Mutations in an antibody Fv modelled against an Enterococcus faecalis C39 peptidase domain protein

The target was a cysteine peptidase family C39 domain-containing protein from Enterococcus faecalis, possibly just one domain of it.

Target sequence: MIKRPHVMQDSIQDCGVACIEMICKFYNINIDRRYIQEETGYGMIGISLKAMEKFFSKVDANPEIVNISKINRLNKENREMINNSLPAIVFLEEEEIINHFVVIWHIGKKRILVSDPTHTKKEWINNKQFEKRAISYLFVADCKIKLDK

The site took in loops around I12, M44 and I45, an acidic loop running from E93 to I98, a helix carrying L49, K50 and E53, and the stretches from I65 to S69 and E131 to S136.

Starting Fv: VH: DVQLQESGPSLVKPSQTLSLTCSVTGDSVAKGLWSWIRKFPGNRLEYMGYVYLNGGIYYNPSLKSRISITRDTSKNQYYLDLNSVTTEDTATYYCANLNRDYWGQGTLVTVSA VL: DIVLTQSPATLSVTPGNSVSLSCRASQSVYAILHWYQQKSHESPRLLIKAADRLASGIPSRFSGSGSGTDFTLSINSVETEDFGMYFCQQQFELPWTFGGGTKLEIK

Backbone model:
């Protein structure tokens, strides 16, 4: 079991699929990337936030999408509460890429630990810079998924 | 500075093909997502489709059998073809990059016998 | 398709007063809703992205709020250059759709 596993994407449009893989690996769910692609309707622009929500709903992971617009202003209690619900997938605003997603593993006072599938490893990113791009946070509440085969 | 400019005919006869060019300066059509959007009389806007940096294409299902979007990265242009037009296709046509908030000035195309 | 219903269709206001424009989605778009302004003979211009984030270069008298299905664009102390059309737009689900618009005009 890898604590906070990082998964790189294979192509520019795979970031959402890679994020789903990271969540599944974190919860010890063995899943094939091709299965994720088929179930999400993966295409030339990747997968949408809606497709990601539907995927986790289908597998009874009880997804919840929230907007956290002021992440650098969380008090200690709220930051700890959110940290206990991580990892989460975050939908990011980008200028050139549509449907870009990352996984967040920890929210510190000034920095967030992020797995961006376009990068080779997890990185700490400044809270203020992250919140400028972060649109929606997808949490999975109950990830004991059994996939039909 | 980035500029988008639509060009093409302002008058097209029914049943013909509407063909428009978007010329882009200051940024590359090989990057990002490049859209066509039209505004009908009465201010209804319709998202028509896009071409994406990896060559991926989307067409609004309402137009799927009639629409073609292509690009030429060497000329830094992308194109709209809308086949078999009717008077209901009369609209102002915009090229746009929504993520960068780039819009052309718009070109009015009238479909009339 | 996700339908965005804007109200009112026309809003007459005396400059200096404040207004609110409504956009209601037929299903949740979470926070993935944008507001555009279009003045006569101009292209649309982004005002608010992601429900409440002011776009670059937009005056602070503009603000947005809401999530899910109900969204509001507010203009505090309307100026004469603010008259024109306002559209909401969702990018949650393809095809991306626009509201029918609200015309802001001088009273």
């Amino acid at each position: 079991m890898i604590k906070r596993p990082h998964v790189m994407q294979d192509s520019i449009q795979d970031c959402g699929v890679a994020c789903i893989e990271m969540i599944c690996k974190f919860y010890n769910i063995n899943i094939d990337r091709r299965y994720i692609q088929e179930e999400t309707g993966y295409g030339m622009i990747g997968i949408s936030l809606k497709a990601m929500e539907k995927f986790f709903s289908k597998v009874d992971a009880n997804p919840e999408i929230v907007n956290i617009s002021k992440i650098n202003r969380l008090n200690k209690e709220n930051r700890e509460m959110i940290n206990n619900s991580l990892p989460a997938i975050v939908f990011l605003e980008e200028e050139e890429i549509i449907n870009h997603f990352v996984v967040i593993w920890h929210i510190g006072k000034k920095r967030i630990l992020v797995s961006d599938p376009t990068h080779t490893k997890k990185e700490w990113i400044n809270n203020k810079q992250f919140e400028k791009r972060a649109i929606s946070y997808l949490f999975v509440a109950d990830c004991k998924i059994k996939l039909d085969k | 500075d980035v500029q988008l400019q639509e060009s093409g005919p302002s008058l097209v006869k029914p049943s013909q093909t509407l063909s428009l060019t978007c010329s882009v300066t200051g940024d590359s059509v090989a990057k990002g997502l490049w859209s066509w959007i039209r505004k009908f009389p009465g201010n209804r806007l319709e998202y028509m489709g896009y071409v994406y940096l990896n060559g991926g294409i989307y067409y609004n299902p309402s137009l799927k059998s009639r629409i073609s979007i292509t690009r030429d990265t060497s000329k830094n242009q992308y194109y709209l073809d809308l086949n078999s037009v009717t008077t209901e296709d009369t609209a102002t046509y915009y090229c746009a990059n929504l993520n960068r908030d780039y819009w052309g000035q718009g070109t009015l195309v009238t479909v009339s016998a | 398709d996700i339908v965005l219903t804007q109200s009112p269709a026309t809003l007459s206001v005396t400059p200096g007063n404040s207004v609110s424009l409504s956009c209601r989605a037929s299903q949740s778009v979470y926070a993935i809703l944008h507001w555009y302004q279009q003045k006569s003979h101009e292209s649309p211009r982004l005002l608010i992205k992601a429900a409440d984030r002011l776009a670059s270069g937009i005056p602070s008298r503009f603000s947005g709020s809401g999530s899910g299905t109900d969204f509001t664009l507010s203009i505090n102390s309307v100026e004469t250059e603010d008259f024109g059309m306002y559209f909401c737009q969702q990018q949650f689900e393809l095809p991306w759709t626009f509201g029918g618009g609200t015309k802001l005009e001088i009273k």

Heavy-chain residues carry the prefix H:, light-chain residues L:, and target residues none, with numbering sequential along each chain. All structures and changes in binding were computed, not measured. Each candidate was built on and compared with the current lead, initially the starting Fv.

The first candidate combined H:G32->A and L:E93->W, and was predicted to weaken affinity greatly. H:G32 had only grazed E96, while L:E93 had formed a salt bridge with K50. The variant could not be placed reliably on the target. Tryptophan cannot pair charges with lysine, and alanine may have crowded the space left by glycine, but the two effects were not separated.

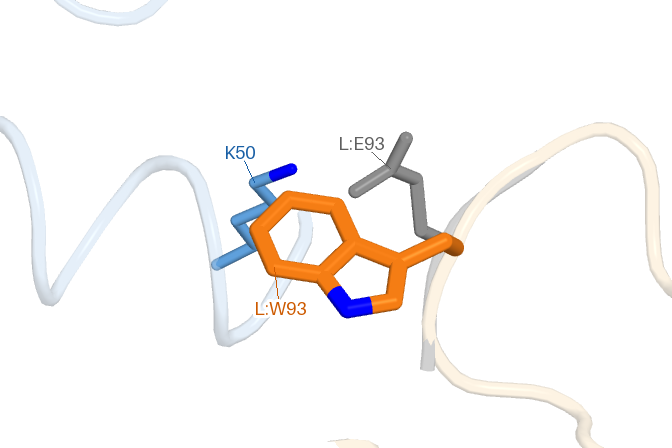
L:E93->W near K50, with the variant laid onto the earlier pose, the old side chain in gray, the new one in orange and target residues in blue. The close-ups each come from a single predicted structure, whose polar contacts are dashed; a bond that most other predictions lack is treated as absent in the text.

With H:G32->K and L:A50->G, the Fv was expected to bind far less avidly. L:A50 had rested against I135, and glycine removed its methyl group. Lysine might seem a good neighbour for E96, but it is much larger than the glycine it replaced. No dependable bound structure emerged to show which mattered.

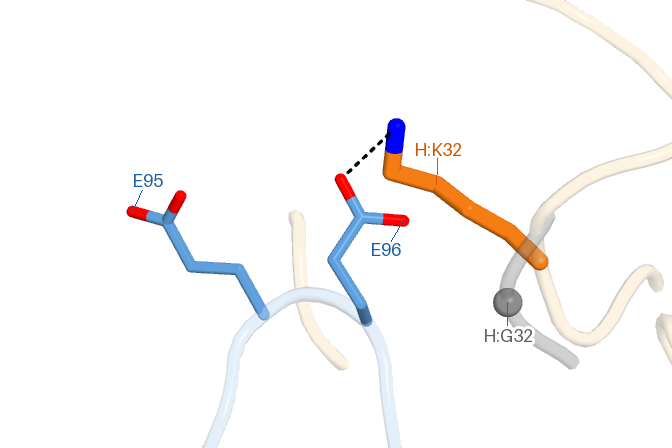
H:G32->K beside E95 and E96.

Predicted binding after H:L33->I and L:R53->Y was much worse than that of the current lead. H:I33 kept the contact with I98. L:R53 had hydrogen-bonded to the backbone of E131 and A134 and leaned on I135, whereas tyrosine only lay against K132. New contacts from H:Y50 to I98 and H:L53 to E96 did not compensate. The lost hydrogen bonds were the likelier cause, since arginine is well suited to reaching backbone carbonyls.

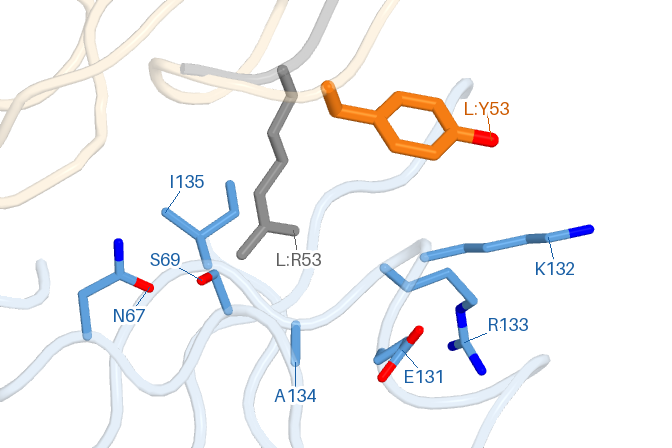
L:R53->Y near E131, K132, A134 and I135.

The H:K31->R and H:R100->K variant performed better than the current lead in the prediction. H:K31 had simply touched E96, and arginine added a salt bridge. H:R100 had paired with E95, while lysine stayed against E95 but bridged to E96. Focusing positive charge on E96 apparently outweighed a new close approach by the like-charged H:D27. This became the current lead, and both mutations were carried forward.

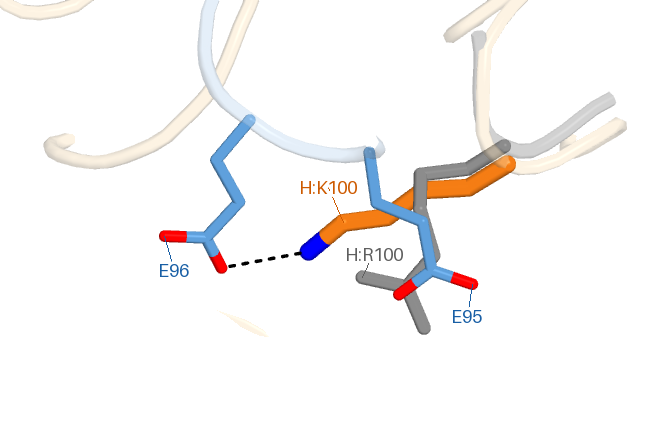
H:R100->K beside E95 and E96.

Together, L:Y30->K and L:E93->Y were predicted to cut affinity sharply. L:Y30 had hydrogen-bonded to E53 and lain against both E53 and I65. Lysine could in principle pair with E53 but lacks the flat ring, and tyrosine at L:93 gave up the charge facing K50. The modelled complex was too uncertain to apportion the loss.

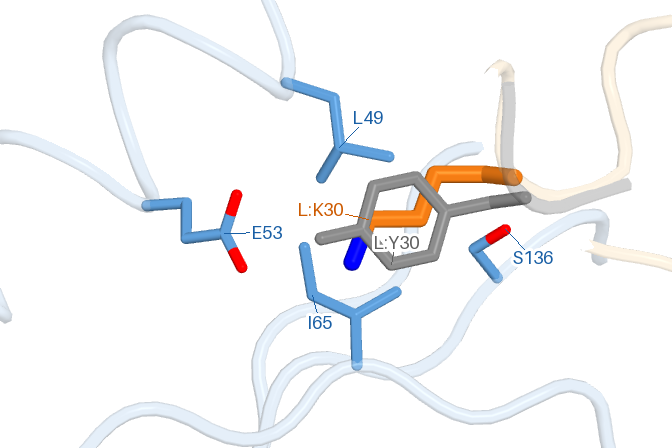
L:Y30->K near L49, E53 and I65, with the variant laid onto the earlier pose.

With H:G32->E and L:Y30->R, the Fv was expected to bind much more weakly, and its position on the target was unresolved. Glutamate would put a negative charge near E96, and arginine would remove the ring from I65. Positive charge at L:30 again appeared no substitute for tyrosine, though neither replacement was tested alone.

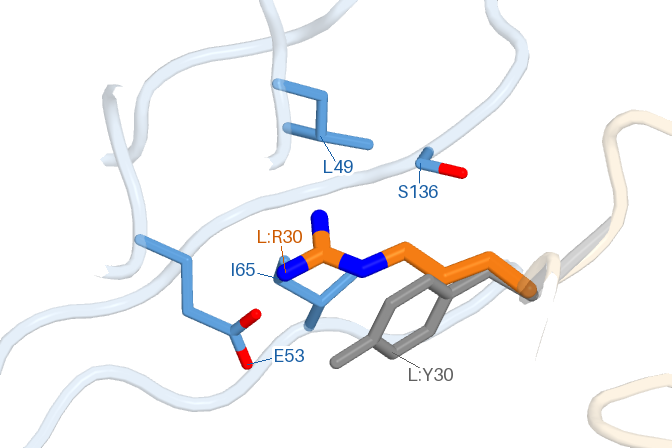
L:Y30->R near L49, E53 and I65, with the variant laid onto the earlier pose.

Computed binding after H:L53->R and H:K100->H fell far below that of the current lead. H:L53 had made a hydrophobic contact with I12, a poor partner for a charged group. Histidine is shorter than lysine and mostly neutral, so it would probably not sustain the salt bridge to E96. Without a trustworthy structure, both explanations remained inferences.

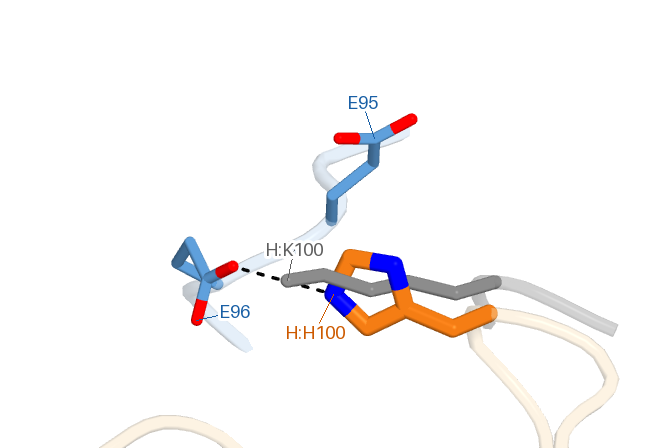
H:K100->H beside E95 and E96.

The H:Y52->F and L:R53->G variant performed far worse in the prediction, with no well-defined binding mode. H:Y52 had sat among I45, I97 and I98 and hydrogen-bonded to the I98 backbone, presumably through the hydroxyl that phenylalanine lacks. Glycine removed the L:R53 side chain that reached E131 and A134. Each half of the site may thus have lost an anchor.

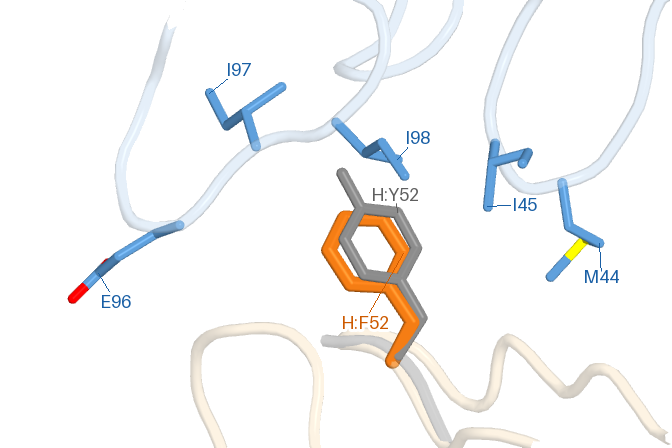
H:Y52->F near I45, I97 and I98, with the variant laid onto the earlier pose.

The pair H:L53->N and L:Q27->S was predicted to lower affinity steeply. Where leucine had pressed against I12, asparagine only brushed I12 and E96. L:Q27 had been at the edge of K50, and serine made no lasting contact. Losing hydrophobic cover on I12 was a plausible cause, although these modest changes did not fully explain so large a drop.

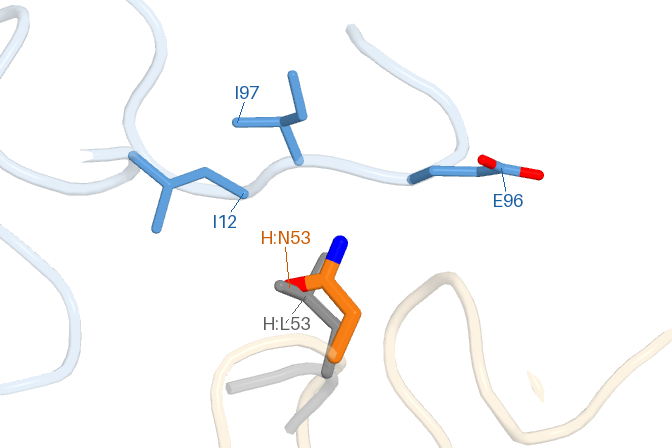
H:L53->N near I12, E96 and I97.

With H:G55->H and L:A31->F, far weaker binding was expected. H:G55 had just skimmed M44, and L:A31 had sat against N67. Both mutations put a ring where there had been little or no side chain, so crowding or a distorted loop was possible. The variant yielded no credible complex in which to check this.

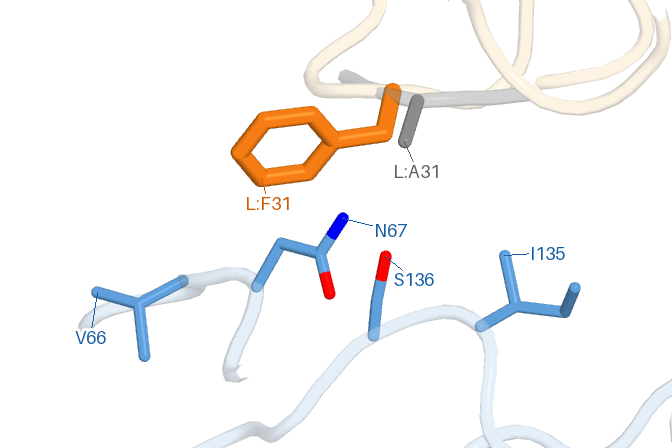
L:A31->F near N67, I135 and S136.

Predicted binding after L:A31->D and L:E93->D was about on par with that of the current lead, which was kept. L:D31 met N67 as alanine had, and L:D93 preserved both the contact and the salt bridge with K50. A small polar residue therefore seemed acceptable at L:31, as did a shorter acid at L:93.

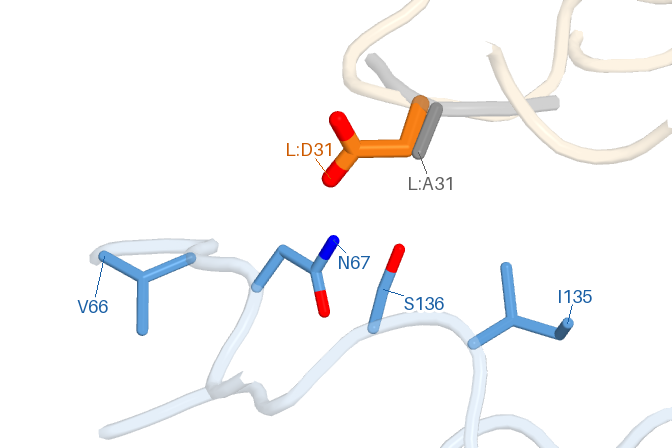
L:A31->D near N67, I135 and S136.

The single mutation H:N54->V performed far worse than the current lead in the prediction, leaving the docking uncertain. H:N54 had hydrogen-bonded to the backbone of M44. Valine has no polar side-chain group, and its branched shape may also have strained the CDR-H2 turn. With nothing else changed, the loss belonged to this position.

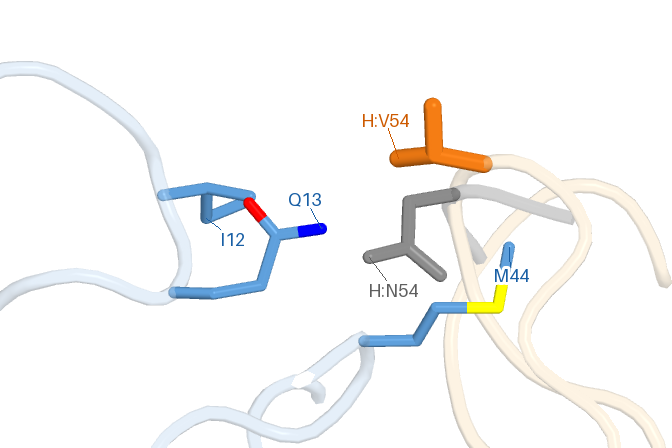
H:N54->V near I12, Q13 and M44.

On its own, H:Y52->E was predicted to weaken affinity severely, and no convincing bound arrangement was found. Glutamate replaced the ring nestled among I45, I97 and I98 with a negative charge close to an already acidic loop. The tyrosine probably suited this spot because it could both cover the isoleucines and donate a hydrogen bond to the I98 backbone.

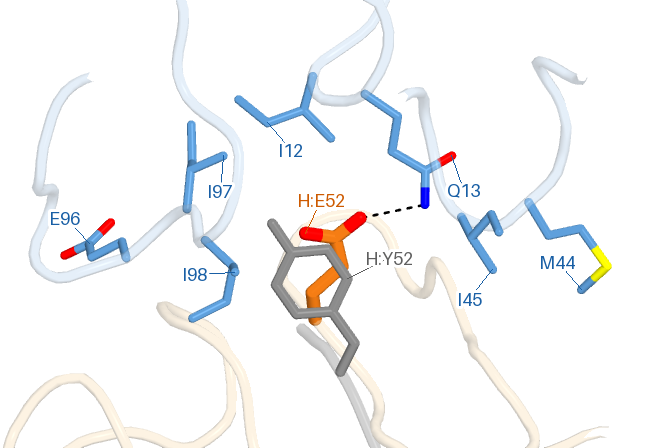
H:Y52->E near I45, E96, I97 and I98.

With H:G32->P and H:Y50->S, the Fv was expected to bind far less well and could not be positioned with confidence. Proline restricts the backbone where glycine had left it flexible beside E96, and serine removed the ring that had covered I45. Every replacement of H:G32 had now accompanied a large predicted loss, but always alongside another mutation.

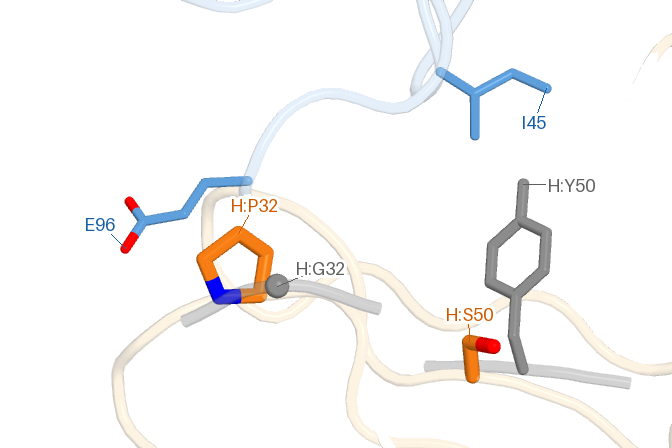
H:G32->P and H:Y50->S near E96 and I45.

Computed binding after L:A50->V and L:F92->L was better than that of the current lead. Valine kept the contact with I135, offering more hydrophobic surface. L:F92 had touched L49 and K50, while leucine retained only K50. Elsewhere, H:N54 gained contact with I12 and a hydrogen bond to Q13, and L:Q27 hydrogen-bonded to K50. H:Y52 lost contact with I97, and L:E93 packed less closely against K50. The interface seemed to have resettled, so neither mutation could take sole credit. Both were carried into the new lead.

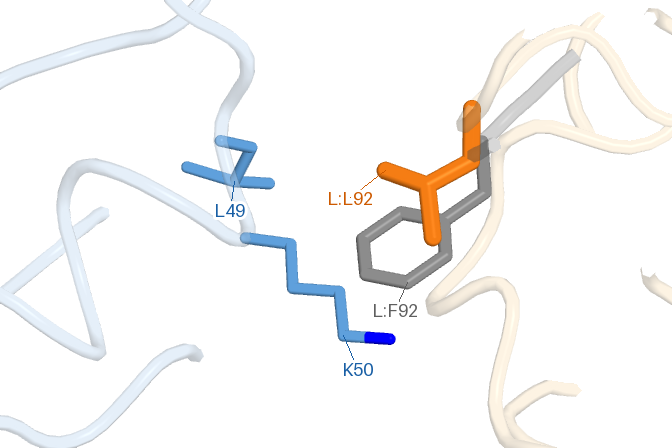
L:F92->L beside L49 and K50.

The L:D52->F variant performed better than the current lead in the prediction, and replaced it. Aspartate had hydrogen-bonded to S69, whereas phenylalanine lay across I68 and S69. Covering the hydrophobic I68 was probably worth more than a polar bond that water could also supply. In the heavy chain, the H:G32 backbone gained a hydrogen bond to E96, while H:K100 packed less against that residue.

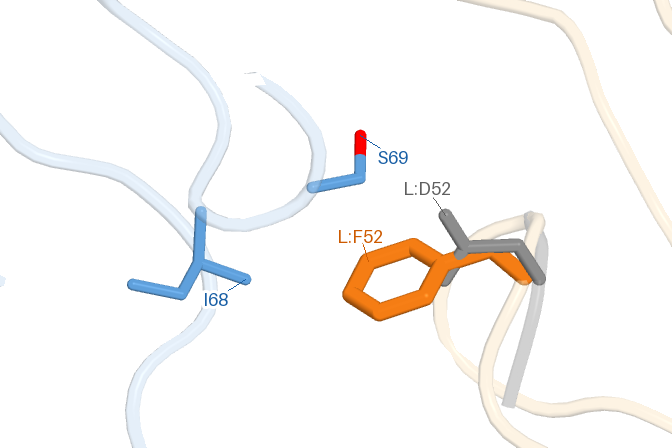
L:D52->F beside I68 and S69.

This was the best design overall, predicted to bind far better than the start and with a confidently modelled interface. It carried H:K31->R, H:R100->K, L:A50->V, L:D52->F and L:F92->L.

Final Fv: VH: DVQLQESGPSLVKPSQTLSLTCSVTGDSVARGLWSWIRKFPGNRLEYMGYVYLNGGIYYNPSLKSRISITRDTSKNQYYLDLNSVTTEDTATYYCANLNKDYWGQGTLVTVSA VL: DIVLTQSPATLSVTPGNSVSLSCRASQSVYAILHWYQQKSHESPRLLIKVAFRLASGIPSRFSGSGSGTDFTLSINSVETEDFGMYFCQQQLELPWTFGGGTKLEIK

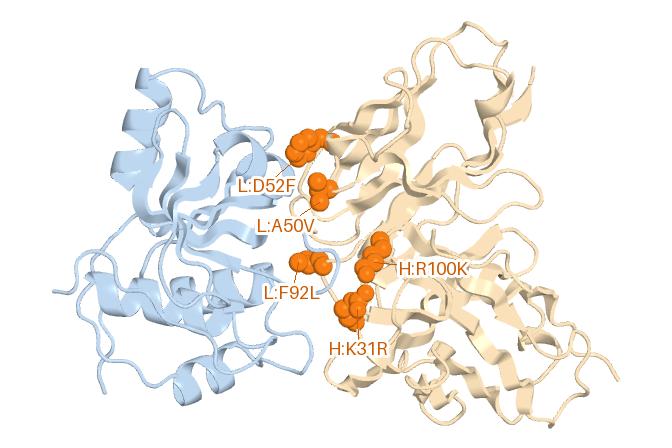
The whole final complex, with the target in pale blue, the Fv in pale orange and side chains that differ from the start as orange spheres.

Overall, the predictions favored matching charges and covering exposed hydrophobic residues. Arginine at H:31 and lysine at H:100 paired with E96, L:K49 and L:R53 paired with the target's E93, and an acid at L:93 faced K50. Nonpolar surface came from H:L53 on I12, H:Y50 on I45, H:L33 and L:W96 on I98, L:V50 on I135 and L:L92 on the hydrocarbon part of K50. The one gain traced to a single mutation was the aromatic ring of L:F52 on I68 and S69.

The predictions also favored keeping hydrogen bonds to the target backbone, from H:Y52 to I98, H:N54 to M44 and L:R53 to the stretch from E131 to A134, along with L:Y30 on E53 and I65. The clearest things to avoid were glutamate at H:52 and valine at H:54. On the weaker evidence of paired mutations, they argued against replacing H:G32, adding rings at H:55, L:31 or L:93, making H:53 polar, and exchanging L:Y30 for a basic residue.